# Side-chain substitutions in a nanobody against an Amycolatopsis STAS domain

The target is a STAS domain-containing protein from Amycolatopsis.

Target sequence: MSTTTEPHDRGSRPAEFEAAGEVVRVRAPGDHLDARTAGQLVAPVAAAPPGATVVVDLSAVTHLSLEAAGTLMTLTRHCQAEGRTLRVAASDSARRKLALLGLDAVLPLQPPD

Starting nanobody, numbered sequentially rather than by an antibody scheme: QVQLQESGGGLVQAGGSLRLSCAASGNFPSFILMGWYRQAPGKEREFVAGIFSDWTFSADSVKGRFTISRDNAKNTVYLQMNSLKPEDTAVYYCAAVEPDEFEFYWGQGTQVTVSS

Predicted structure:
Amino acid sequence: MSTTTEPHDRGSRPAEFEAAGEVVRVRAPGDHLDARTAGQLVAPVAAAPPGATVVVDLSAVTHLSLEAAGTLMTLTRHCQAEGRTLRVAASDSARRKLALLGLDAVLPLQPPD
Amino acid sequence: QVQLQESGGGLVQAGGSLRLSCAASGNFPSFILMGWYRQAPGKEREFVAGIFSDWTFSADSVKGRFTISRDNAKNTVYLQMNSLKPEDTAVYYCAAVEPDEFEFYWGQGTQVTVSS
């Protein structure tokens, strides 16, 4: 009979998988996000490795159209269906505007880093 | 210029249902967001539910109880409110939001009162 109860000494094990960071940042191409420029985010998000966290970086965006918001909602839905985590980093003012529209209920918004 | 007219408010007992309507007229831009907001006395106006393209979404406080829908042929947006609670008491406003500058067009509001 084996009494293999070796407890793991993991008190300080590095967080290698979090640091390995299946984190892919996709930065918006400019300070205006409209239907065309939001469309440019689709391919890089789709190309992210399976299981990665994709951060769509809108921190420099000062103008965001509803068409662009629709693209971000579609990307969020696709990532959820594929088990991929999507985050949307946006300025305080952009997040307030999106929250006024209720879109914070469907977009995974966060402050910029 | 966009004009919005709400209807369907009233007094209802807790647990009851109401259906609000918002008739829109005027010249609307493409890709418009329409939604319902509410304002209780002494509080700020808050988002309730929205519809944009084929997306619908709602505030957590009403999820599962309120459903937004749209009839494009009638330019009308509806809010079906079920399982009403006294905390749902408010003036309900229809809104239309322009796509580029997020300008809000508001209706005059309709009172919903939920008694316990």

All structures and binding effects here are computed, and only experiments could confirm them.

## Round 1: W55L

W55L, in the nanobody's CDR2, lowers predicted affinity relative to the starting design, which remains the reference. Trp55 lies against the target's helical residues Met73, Thr74 and Arg77, whereas leucine reaches only Met73. Binder Thr56 gains a backbone hydrogen bond to Arg77, but binder Asp100 loses its own to target His63. This patch seems to prefer a broad ring.

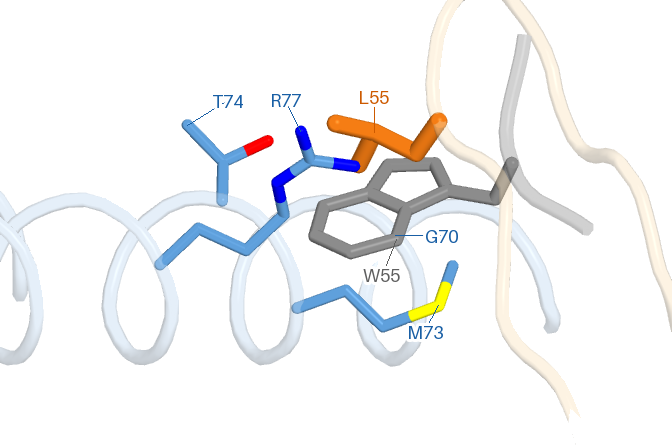
W55L beside target Met73, Thr74 and Arg77, with the old side chain gray, the new one orange and target residues blue. Each close-up shows one of several predicted models, with close polar atoms joined by dashes; the description keeps to bonds found in a majority of the models.

## Round 2: L33I

L33I, in CDR1, is predicted to impair binding severely. Isoleucine keeps leucine's contact with target Leu66 and adds target Leu101, while the bond from binder Asp100 to target His63 disappears. These contacts hardly explain so large a penalty; perhaps branching next to the backbone fits poorly here.

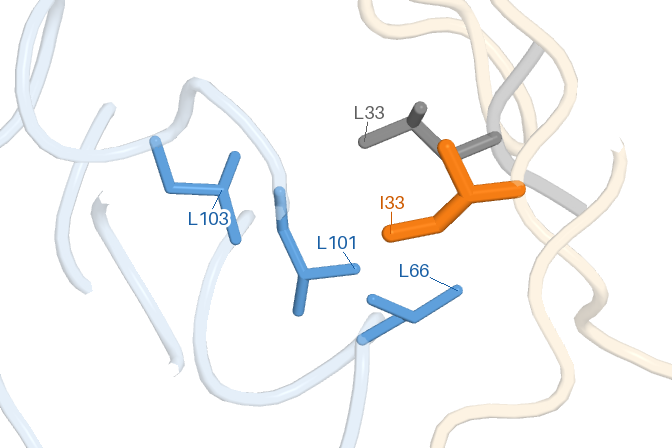
L33I with target Leu66, Leu101 and Leu103.

## Round 3: D54N

With D54N in CDR2, predicted affinity falls. Neither side chain touches the target steadily, although binder Asp100 again loses its bond to target His63. Removing a negative charge near target Arg77 could weaken electrostatic attraction, but no direct contact establishes this.

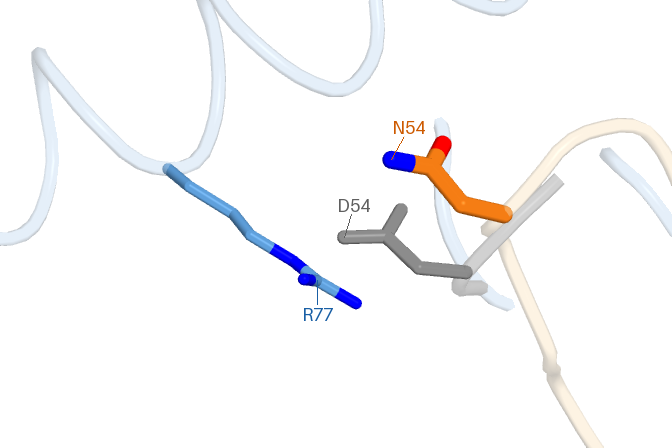
D54N and target Arg77.

## Round 4: F102T

F102T, in CDR3, makes a poorer predicted binder. Phe102 nestles among target Leu64, Ser65, Leu66, Lys97 and Leu101, and threonine holds none of them, probably because it is too short. Binder Leu33 picks up Leu101, but binder Pro99 stops packing against Leu66 and Asp100 loses its bond to target His63.

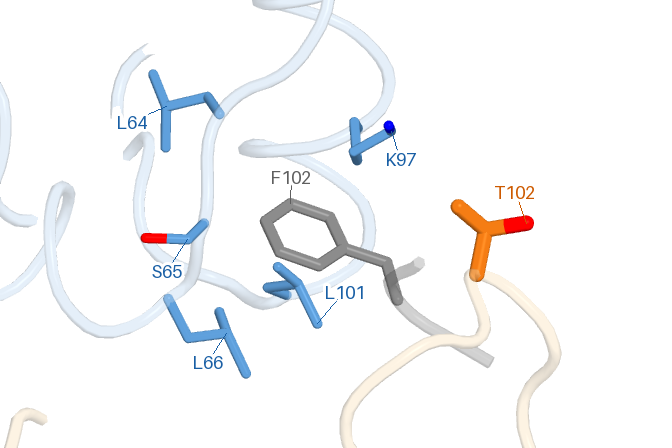
F102T among target Leu64, Ser65, Leu66, Lys97 and Leu101.

## Round 5: F31D+F52H

F31D+F52H is far inferior by the score, and the complex cannot be modelled with confidence. In the reference, Phe31 of CDR1 rests on target Glu67, and Phe52 of CDR2 on target Leu66. Aspartate might repel the glutamate, while histidine is a more polar partner for leucine. Either could be responsible.

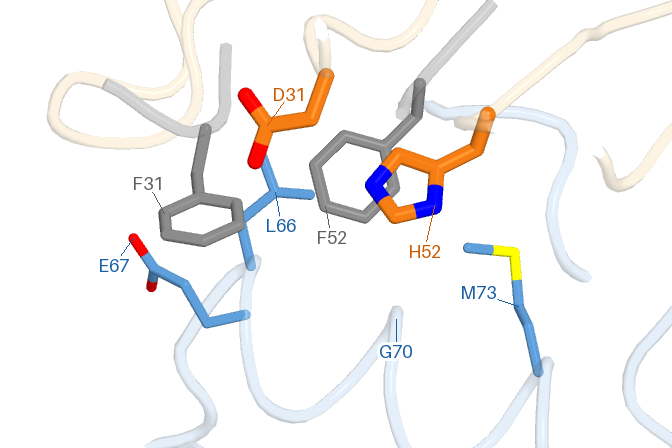
F31D+F52H near target Leu66, Glu67, Gly70 and Met73.

## Round 6: L33T+D100W

Predicted affinity falls steeply with L33T+D100W, and no reliable binding arrangement emerges. Threonine offers less nonpolar surface than Leu33 presents to target Leu66. Asp100 bonds to target His63 through its backbone, which tryptophan also has, but the bulky ring might disturb CDR3. The two effects cannot be separated.

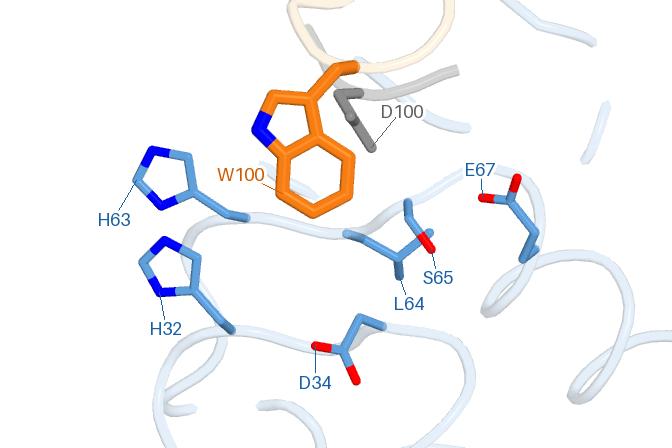
D100W near target His63, Leu64, Ser65 and Glu67.

## Round 7: D100G+F102S

D100G+F102S gives a much poorer predicted binder whose position on the target is uncertain. Serine is probably too small to replace Phe102 between target Leu64, Leu66 and Leu101, as threonine was. Glycine may also loosen the stretch of backbone that bonds to target His63.

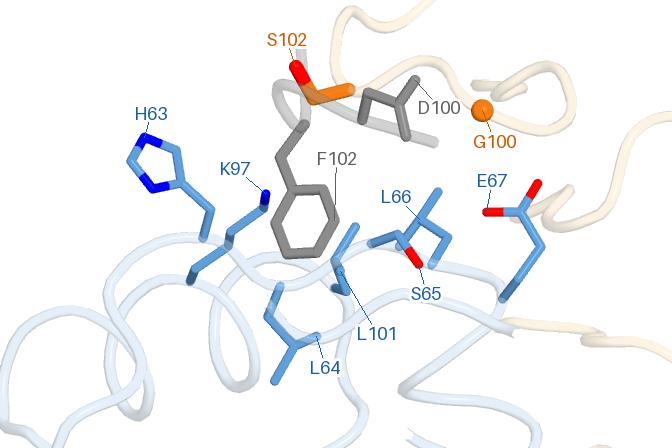
D100G+F102S with target His63, Leu64, Leu66, Lys97 and Leu101.

## Round 8: F52M+F104Y

F52M+F104Y leaves predicted affinity essentially unchanged and is not carried forward. Met52 retains target Leu66 and adds Met73. In CDR3, Tyr104 keeps target Leu101 but gives up phenylalanine's contact with Leu100, while binder Leu33 gains Leu101. Both substitutions may be neutral, or a gain may offset a loss.

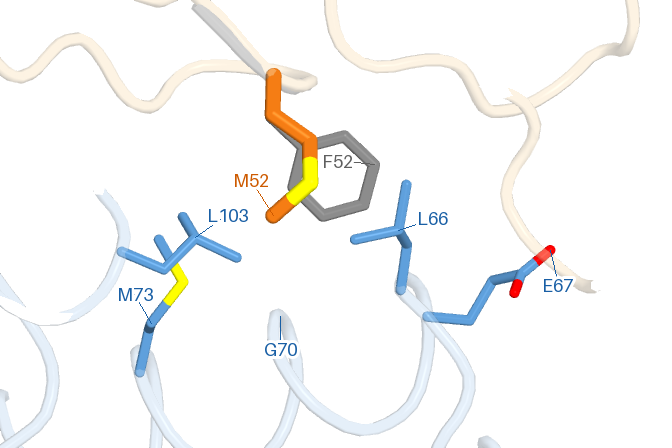
F52M beside target Leu66, Gly70 and Met73.

## Round 9: L33I+E101H

L33I+E101H is predicted to impair binding greatly, leaving no dependable model of the complex. In the reference, Leu33 meets target Leu66, while Glu101 of CDR3 only grazes target His63. Since L33I alone is very costly, this pair reveals little about histidine at position 101.

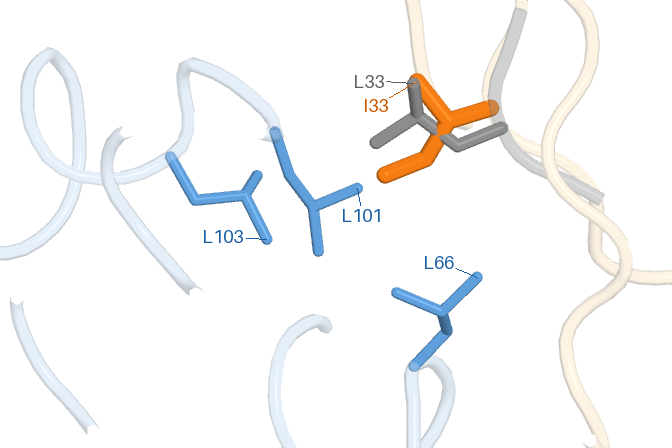
L33I near target Leu66, Leu101 and Leu103.

## Round 10: F57S+F102M

F57S+F102M is inferior by the score. Met102 preserves all of phenylalanine's target partners. In CDR2, however, Ser57 trades packing against target Gly102, Leu103 and Val106 for a hydrogen bond to the Gly102 backbone.

Elsewhere, binder Leu33 reaches Leu103 and binder Asp54 forms a salt bridge with target Arg77, while Asp100 loses its bond to target His63. Losing the ring at position 57 is the likelier cause, though it is not tested alone.

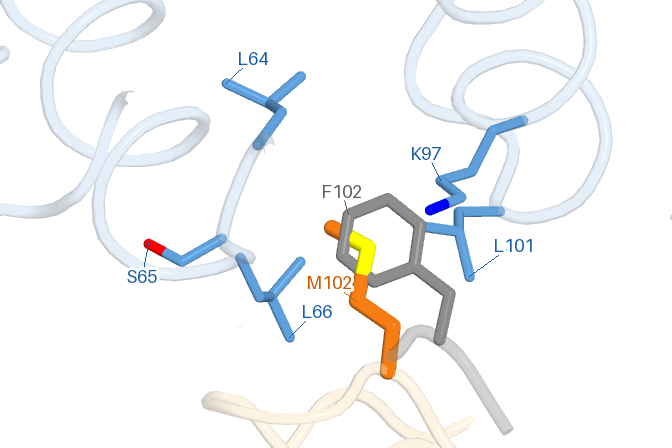
F102M with target Leu64, Ser65, Leu66, Lys97 and Leu101.

## Round 11: W55F+F102M

Predicted affinity rises with W55F+F102M, and this design becomes the reference. Phe55 gives up target Thr74 but keeps Met73 and, unlike leucine, Arg77. Aromatic faces often lie well against arginine. Met102 again matches the old contacts with target Leu64, Ser65, Leu66, Lys97 and Leu101, and its flexible chain may settle more easily among them. Neither substitution is tested alone, so the gain belongs to the pair.

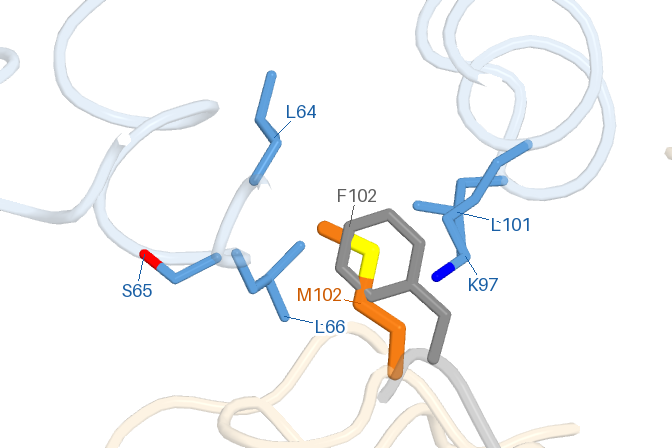
F102M surrounded by target Leu64, Ser65, Leu66, Lys97 and Leu101.

## Round 12: F52P

F52P sharply lowers predicted affinity, and the nanobody no longer finds a convincing position. In the new reference, Phe52 spans target Leu66, Gly70 and Met73. Proline probably lacks the reach that phenylalanine and methionine share, and its constrained backbone could distort CDR2.

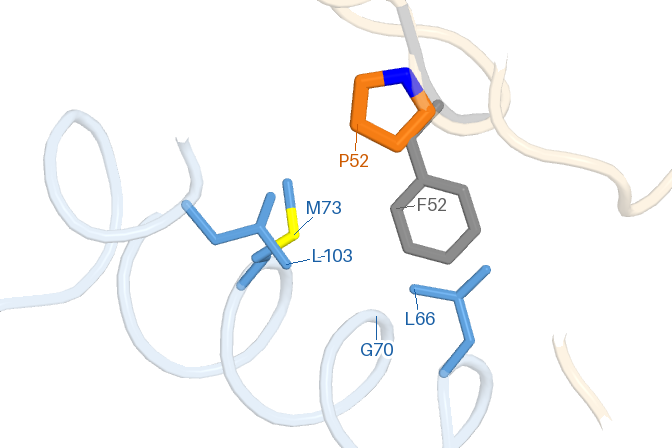
F52P laid onto the reference pose, near target Leu66, Gly70 and Met73.

## Round 13: F52G+F55A

F52G+F55A is a far poorer predicted binder, with no trustworthy pose. It removes both the ring covering target Leu66, Gly70 and Met73 and the ring against Met73 and Arg77. CDR2 presumably has too little left to grip this helix, although each substitution's share is unknown.

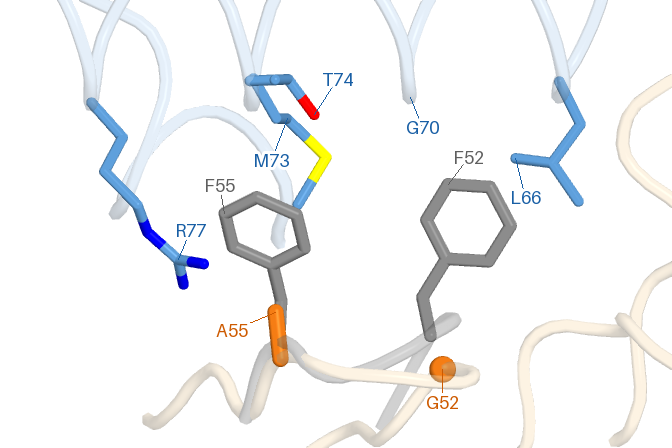
F52G+F55A laid onto the reference pose, near target Leu66, Met73 and Arg77.

## Round 14: I32F

I32F, in CDR1, is about level with the reference by the score and is not kept. Ile32 only brushes target Leu66, and phenylalanine makes no lasting contact. Binder Phe31 loses target Glu67 and binder Phe104 loses target Leu100, at little apparent cost. Position 32 seems peripheral.

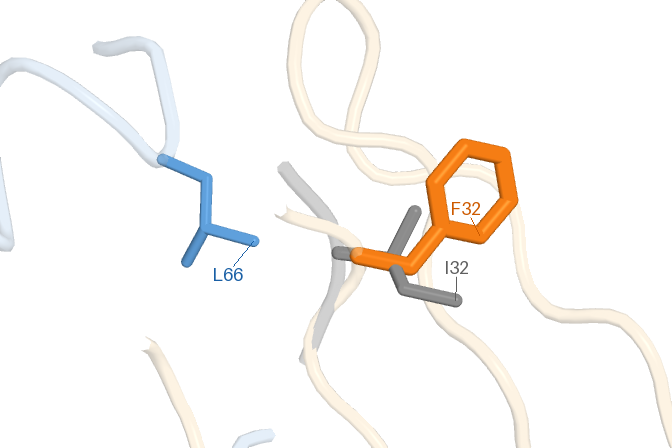
I32F and target Leu66.

## Round 15: F104L

F104L is predicted to improve binding and joins W55F+F102M in the reference. Leucine touches the same target residues as phenylalanine, Leu100 and Leu101, so new partners do not explain the gain. A smaller aliphatic side chain may simply fit these leucines more comfortably.

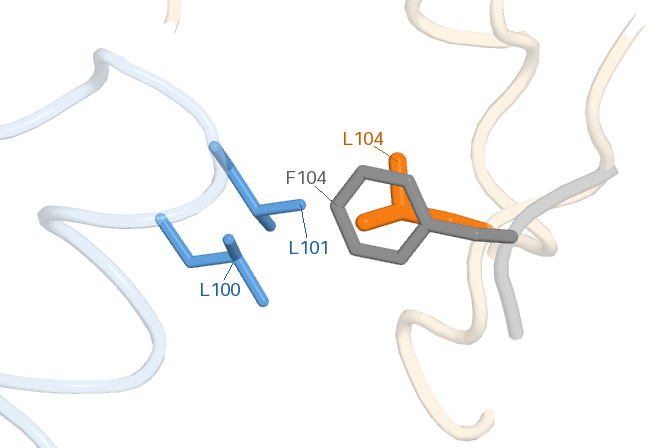
F104L against target Leu100 and Leu101.

## Round 16: M102I

With M102I, predicted affinity falls a long way, so methionine stays. Met102 packs against target Leu64, Ser65, Leu66, Lys97 and Leu101 and makes a backbone hydrogen bond to Lys97. Isoleucine retains only Leu101. Hydrophobicity alone appears insufficient: like threonine, isoleucine branches next to the backbone and lacks the reach of methionine or phenylalanine.

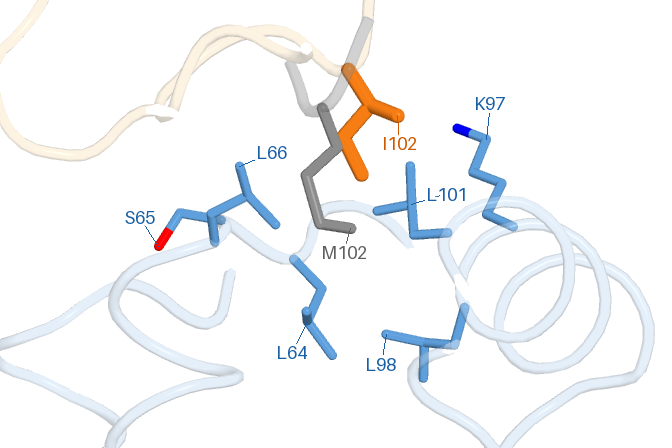
M102I among target Leu64, Ser65, Leu66, Lys97 and Leu101.

## What this target wants from a binder

The best design carries W55F+F102M+F104L. It is a far better predicted binder than the starting nanobody, and its interface is modelled with confidence.

Its sequence: QVQLQESGGGLVQAGGSLRLSCAASGNFPSFILMGWYRQAPGKEREFVAGIFSDFTFSADSVKGRFTISRDNAKNTVYLQMNSLKPEDTAVYYCAAVEPDEMELYWGQGTQVTVSS

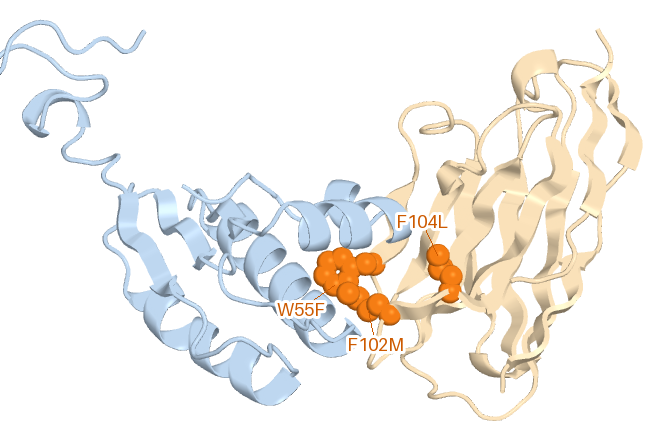
The final complex, with the target pale blue, the nanobody pale orange and side chains that differ from the start as orange spheres.

The predictions favor well-fitted nonpolar side chains around target Leu66, Met73, Leu100, Leu101 and Leu103. In CDR3, they favor a long residue such as methionine at binder position 102 and leucine at 104. In CDR1, Leu33 is best retained against target Leu66 and Leu103. In CDR2, position 52 suits phenylalanine or possibly methionine, 55 an aromatic ring against target Met73 and Arg77, and 57 probably phenylalanine over target Gly102, Leu103 and Val106.

Polar contacts complete the modelled interface. Binder Asp54, preferred over asparagine, forms a salt bridge with target Arg77. Binder Tyr37 bonds to the backbone of target Leu100, Pro99 bonds backbone to backbone with target Leu66, and the Asp100 backbone and Glu101 both bond to target His63. Tyr37 and Pro99 are never varied, nor are the packing residues Phe47 and Val97, so their importance is untested.

The predictions argue against isoleucine at 33, threonine or isoleucine at 102, proline at 52 and shrinking the CDR2 rings to small side chains. Even exchanging leucine for isoleucine can be costly, so shape and reach appear to matter as much as hydrophobicity.